# Reading a nanobody interface with an SMc04008-like domain-containing protein

The starting design is a 116-residue nanobody set against a largely helical surface of an SMc04008-like domain-containing protein. Every structure here is computed, so each binding effect is a prediction, not a measurement.

Target sequence: MAKLESNIELEAAAFRRLLAHLDERKDAQNIDLMNLAGFCRNCLSKWYKAAGEEQGIEIEYEDARELVYGMPYSEWKEKYQQKATAEQLARFNEKETDSQKAKEGNAE

Starting nanobody: EVQLVESGGGLVQPGRSLTLSCAASGFIDDDTIAVWYRQAPGKQRELVAAIFQDSTFYADSVKGRFTISRDNAKNSIYLQMNSLRPEDTALYYCAAAGPLSPRLYWGQGTQVTVSS

Predicted complex (target, then binder):
Amino acid sequence: MAKLESNIELEAAAFRRLLAHLDERKDAQNIDLMNLAGFCRNCLSKWYKAAGEEQGIEIEYEDARELVYGMPYSEWKEKYQQKATAEQLARFNEKETDSQKAKEGNAE
Amino acid sequence: EVQLVESGGGLVQPGRSLTLSCAASGFIDDDTIAVWYRQAPGKQRELVAAIFQDSTFYADSVKGRFTISRDNAKNSIYLQMNSLRPEDTALYYCAAAGPLSPRLYWGQGTQVTVSS
């Protein structure tokens, strides 16, 4: 079976599906996403803006966030964003420590 | 690309205070997780404090004595260290996630030495 090549239309459809899935899971906080995979909705927004700029398309960050969140970010923040718990922030430290150990362990 | 430069370290007596600063050359905002780590000689690097949006975290060993803060207008992260103890002696690092990358960018560190 031949390896699939990059296809802009398939990638866009997959991205739209990702956004729809995140919209179904508003309970998943950005800190949860950061702890799980090292990125969050705001990261996706920044990536979208940066991709536009690489193509000569100026995109305001707030417009990119509205695209990713499906609403103005200020509205999402008021309605759905929860304060990160001590456990969530502590988990971030645990993951970063593990990543640093892997890099340092290879040097040993 | 984000570059981080720590400053404010030094030699101080126990019970005194220091303010560490971390200046970022790239975009830092509430959406960027930022942390202070420290590493004493012969020990593992440990998290001291973290800030993400309006939430903060502190290691038990510094809770109540240290305060992390962020000034988005100055693109800077701070660590206020009060009631310093000899066991706070360490190389302190600032780290933050970049705007386009999930990885943390690290500063070179600033030395804090607490001794009588």

Numbering runs sequentially along each chain, without an antibody scheme, and residues belong to the nanobody unless marked as the target's.

In CDR1, D29 and D31 form salt bridges with target K46 and R65, respectively. In CDR2, F52 rests on target I31 and L89, while Q53 and S55 supply hydrogen bonds. CDR3 places L100 against target K46 and A50, and L104 against target F92 and E96. Each mutant is built on and compared with the incumbent, the best design so far.

## I33V and F52T

Both mutations shrink hydrophobic side chains: I33 touches target F92, and F52 touches target I31 and L89. The pair is predicted to reduce affinity and is dropped. No reliable pose emerges. Lost nonpolar packing is a plausible cause, though neither mutation can be blamed individually.

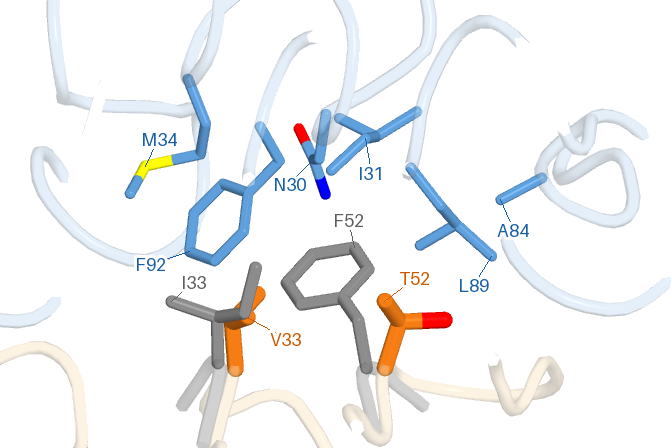
I33V and F52T beside target I31, L89 and F92, with old side chains gray, new ones orange and target residues blue. In every panel, a dashed line is a polar contact in that particular model; the text follows the consensus of the predictions, so the two can differ.

## F57W

F57 in CDR2 lies along target helix residues A86, L89 and A90. With tryptophan there, the mutant performs on par with the incumbent in the model and is not kept. W57 retains target A86 and L89 but not A90, and Q53 loses its hydrogen bond to target Y73. The larger ring apparently adds nothing useful.

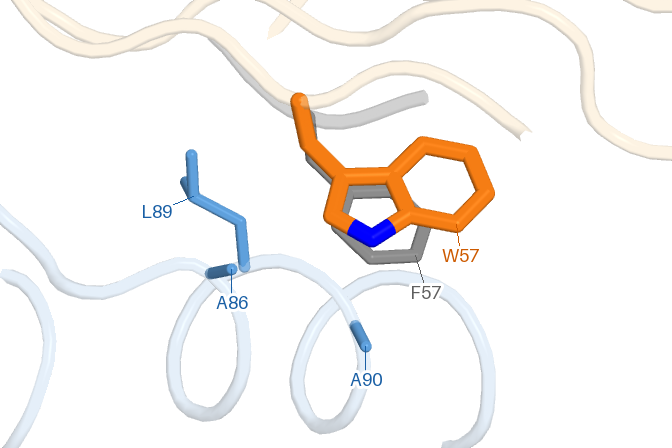
F57W beside target A86, L89 and A90.

## F57S

Serine removes the ring from that same helical patch. Predicted binding is level with the incumbent's, so F57 stays. S57 touches target L89 and P99 gains target K46, while Q53 loses target Y73 and L104 loses target F92. An aromatic side chain seems dispensable here.

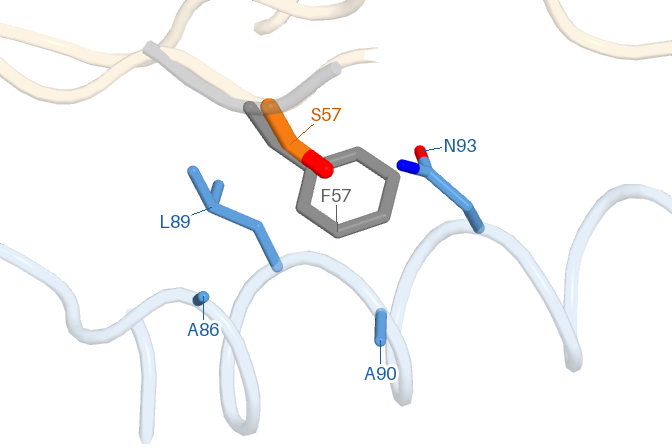
F57S beside target A86, L89, A90 and N93.

## V35I

V35 in CDR1 has no consistent target contact. Lengthening it to isoleucine is computed to be affinity-neutral, and the incumbent stands. I35 reaches target F92, but among other shifts, R103 approaches the like-charged target K103 and Q53 loses target Y73. Gains and losses may cancel.

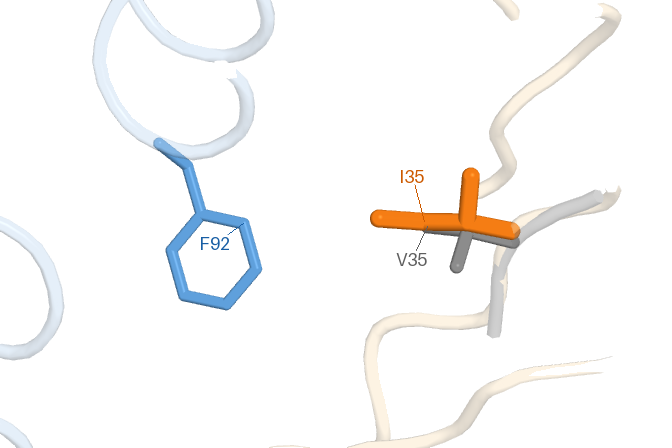
V35I beside target F92.

## D29I

This mutation removes the carboxylate that pairs with target K46. The mutant is predicted to perform about as well as the incumbent and is not adopted. I29 finds no regular partner and D31 loses target N42, but I28 settles against target K49 and Y61, and D30 against target Y61. These neighbors may compensate for the missing salt bridge.

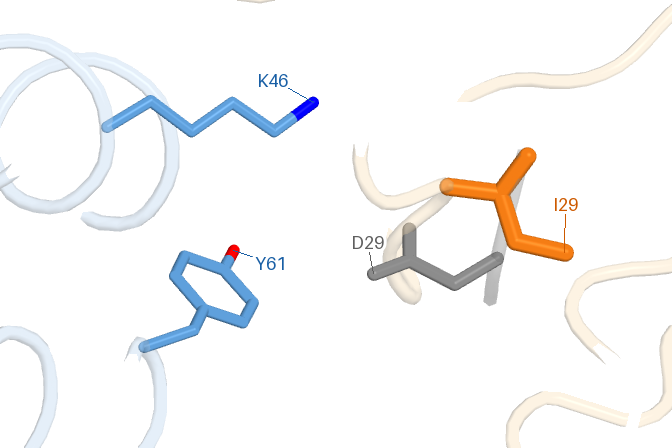
D29I beside target K46 and Y61.

## D29V and D31K

D29 pairs with target K46, while D31 pairs with target R65 and hydrogen-bonds to target N42 and Y61. With valine and lysine in their places, expected binding is worse than the incumbent's, so both aspartates stay. The model cannot place this mutant with confidence. Removing acids and adding a positive charge probably suits this basic patch poorly.

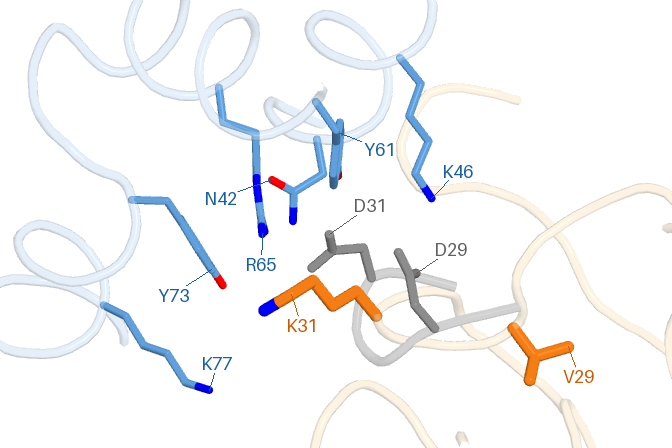
D29V and D31K laid onto the earlier design's pose, near target N42, K46, Y61 and R65.

## L100G

L100 leans on target K46 and A50, and its backbone hydrogen-bonds to target W47. Replacing it with glycine is predicted to enhance affinity, making this mutant the incumbent.

G100 only grazes target G38, F39, C43 and W47. Elsewhere, D31 switches its salt bridge from target R65 to K46, R45 pairs with target E104, P99 meets target K46, and P102 leaves target G38. Glycine's small size and backbone freedom may let the loop sit more comfortably.

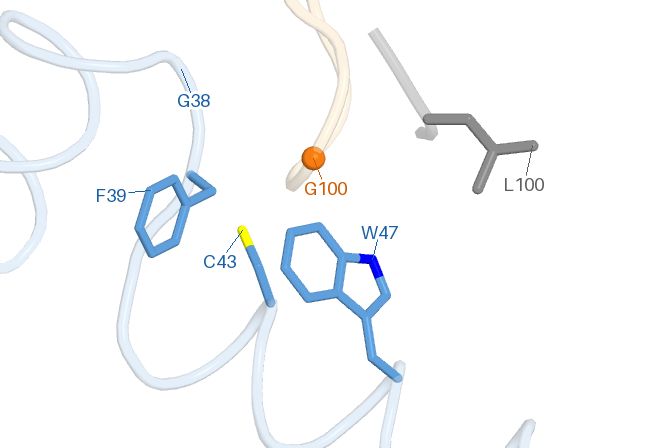
L100G near target G38, F39, C43 and W47, with the old binder laid onto the new pose.

## D29N and S55D

These mutations neutralize D29, the partner of target K46, and add charge at S55, which touches target A84 and hydrogen-bonds to its backbone. The mutant performs worse than the incumbent in the prediction and is discarded.

N29 only brushes target K46, while D55 keeps serine's interactions and adds packing against target K83. R45 loses target E104, and P99 loses target K46. The lost salt bridges could explain the decline, but the mutations' effects are not separated.

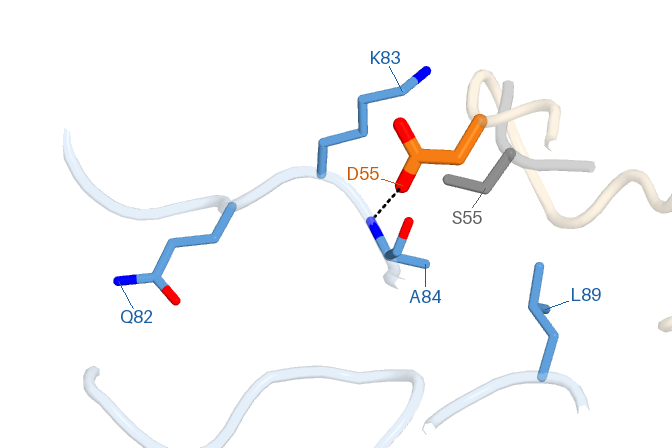
S55D beside target Q82, K83, A84 and L89.

## G100I and R103T

In CDR3, G100 sits lightly against target G38, F39, C43 and W47, and R103 just reaches target E96. After mutation to isoleucine and threonine, computed binding falls below the incumbent's, and neither is kept. There is no dependable pose to inspect. Renewed bulk at position 100 may be responsible, though R103T could contribute.

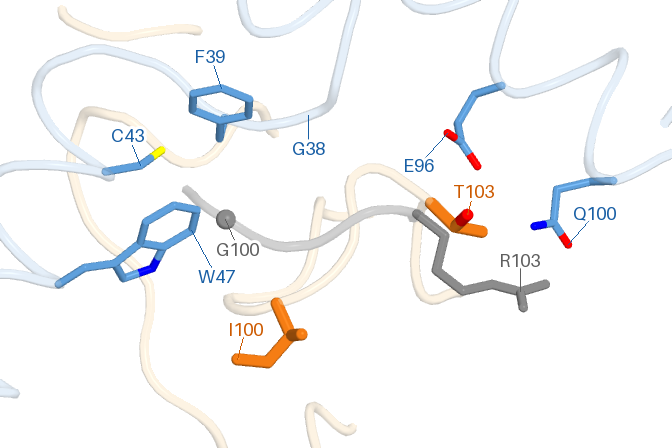
G100I and R103T laid onto the earlier design's pose, near target G38, C43, W47 and E96.

## S55D and G98L

S55 holds the backbone of target A84, while G98 in CDR3 skims target M34. Together these mutations are predicted to enhance affinity greatly, and both join L100G in the incumbent.

D55 keeps the hydrogen bond and forms a salt bridge with target K83. L98 makes only light contact with target M34 and G38. V35 and Y37 now meet target F92 and D31 meets target C40, although R45, P99 and L104 each lose an interaction. Charge pairing and a reseated interface may both help. S55D fares differently alongside D29N, and neither S55D nor G98L is tested alone, so the credit belongs to the pair.

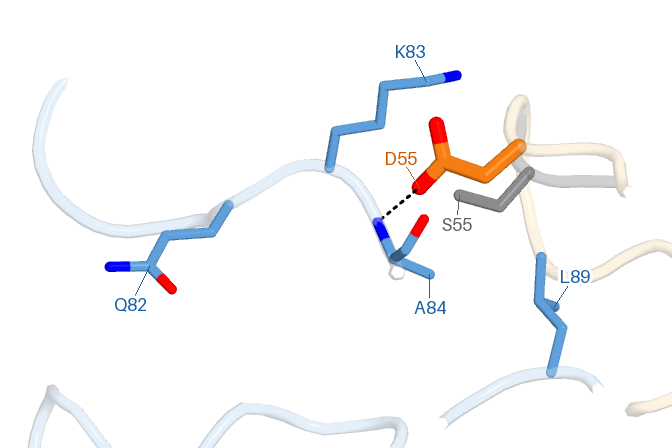
S55D with target Q82, K83, A84 and L89 around it.

## F57S on the S55D, G98L, L100G background

F57 now contacts target A86 and L89. The serine mutant is predicted to outperform the incumbent and replaces it. S57 keeps both contacts, and I33 gains target I31. A smaller residue may let neighboring surfaces fit more closely. The same mutation is neutral in the starting design, so its value appears to depend on the background.

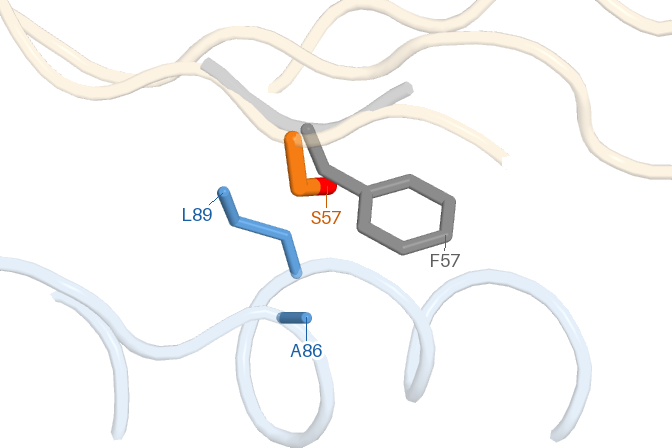
F57S beside target A86 and L89.

## G100Y

In this incumbent, G100 makes a backbone-to-backbone hydrogen bond with target G38. With tyrosine there, modeled binding is far worse, so glycine stays. Y100 lies against target K46 and W47 and hydrogen-bonds to the backbone of target K46, but the bond to target G38 is gone. As with leucine, bulk probably hinders the loop's close approach.

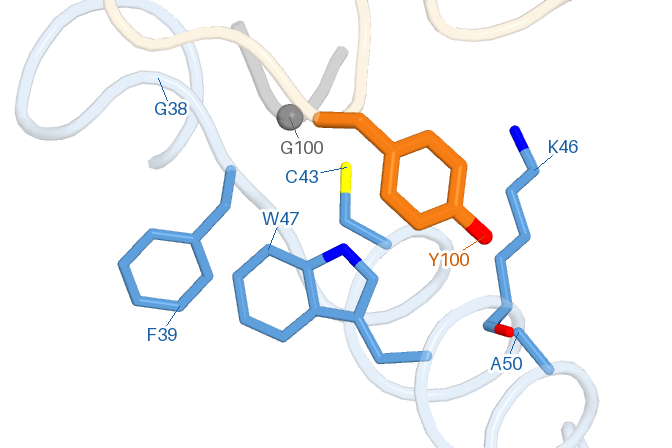
G100Y near target G38, C43, K46 and W47.

## A95L

A95, at the base of CDR3, touches target F92. Enlarging it to leucine is predicted to reduce affinity, and alanine is retained. L95 reaches target F92 and E96, but framework residues Y37 and W106 both lose target F92. Leucine likely crowds its aromatic neighbors away from that ring.

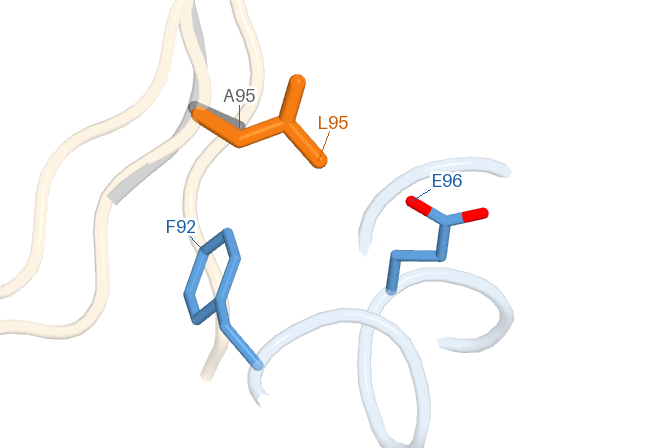
A95L beside target F92 and E96, with the old binder laid onto the new pose.

## D31I

D31 now rests against target C40, hydrogen-bonds to target N42 and pairs with target K46. The isoleucine mutant performs far worse than the incumbent in the model and is dropped. Its pose is uncertain, but a hydrocarbon side chain can supply neither polar interaction, which plausibly explains the loss.

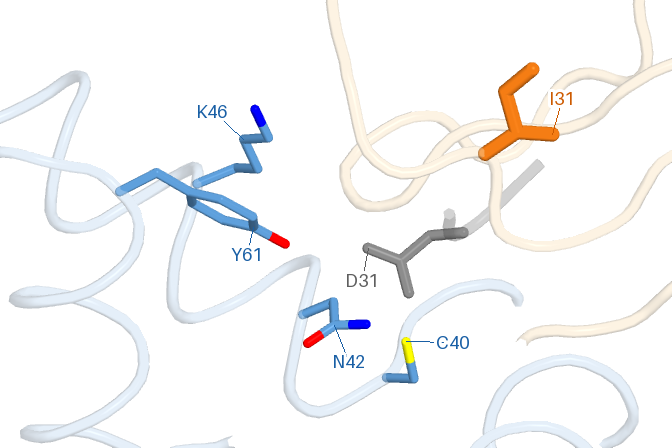
D31I beside target C40, N42, K46 and Y61.

## Q53Y

Q53 in CDR2 hydrogen-bonds to target Q81. With tyrosine in its place, predicted binding is far weaker than the incumbent's, so glutamine remains. Y53 bonds to target N42 instead. The rigid ring may fit poorly where a flexible amide reaches the target loop.

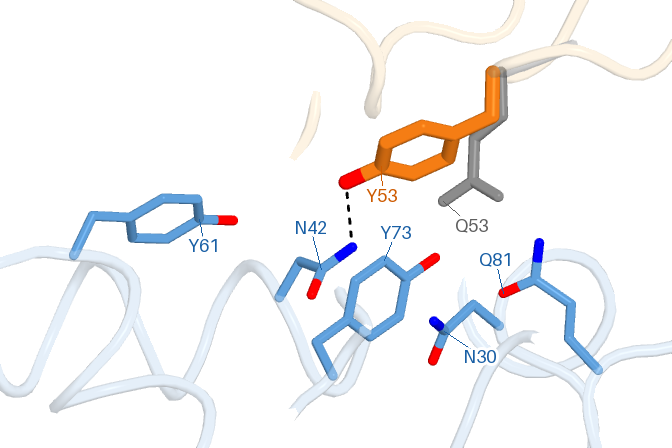
Q53Y near target N30, N42, Y73 and Q81.

## F52I

F52 now covers target N30, I31 and M34. Mutation to isoleucine is computed to reduce affinity sharply and is rejected. I52 keeps only target I31, and the pose shifts. Despite new polar contacts from D31 and T56, I33 loses target I31, Y37 loses target F92, and D55 loses its hydrogen bond to target A84. The broad ring probably helps position the whole nanobody.

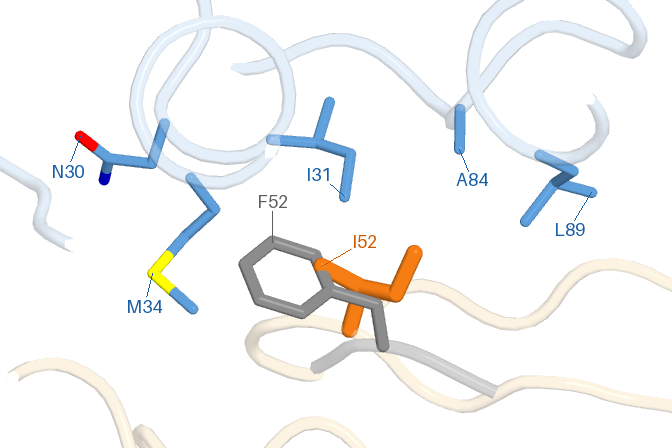
F52I near target N30, I31 and M34.

## The resulting design and the target's preferences

The best design overall carries S55D, F57S, G98L and L100G. It is predicted to bind far better than the start, with a confidently modeled interface.

Final nanobody: EVQLVESGGGLVQPGRSLTLSCAASGFIDDDTIAVWYRQAPGKQRELVAAIFQDDTSYADSVKGRFTISRDNAKNSIYLQMNSLRPEDTALYYCAAALPGSPRLYWGQGTQVTVSS

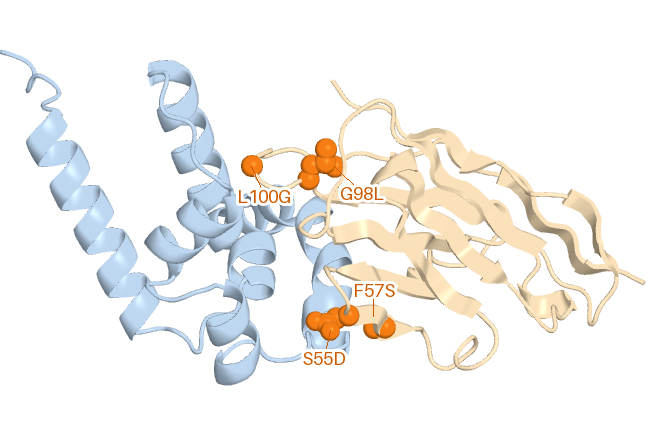
The final complex, with the target pale blue, the nanobody pale orange and side chains that differ from the start as orange spheres.

The predictions favor a hydrophobic center, with aromatic F52 and aliphatic I33 on target I31 and M34, and with I33, V35, Y37, L104, W106 and a small A95 around target F92.

Around that center, they favor acidic D31 at target N42 and K46, the Q53 amide at target Q81, and D55 at target K83 and A84, supported only in combination with L98. Glycine suits position 100, where the backbone meets target G38. Position 57 is tolerant, with serine preferred in the final background, and D29's salt bridge appears replaceable in the starting one.

The models argue against bulk at positions 95 and 100, tyrosine at 53, and removing either the ring at 52 or the acid at 31.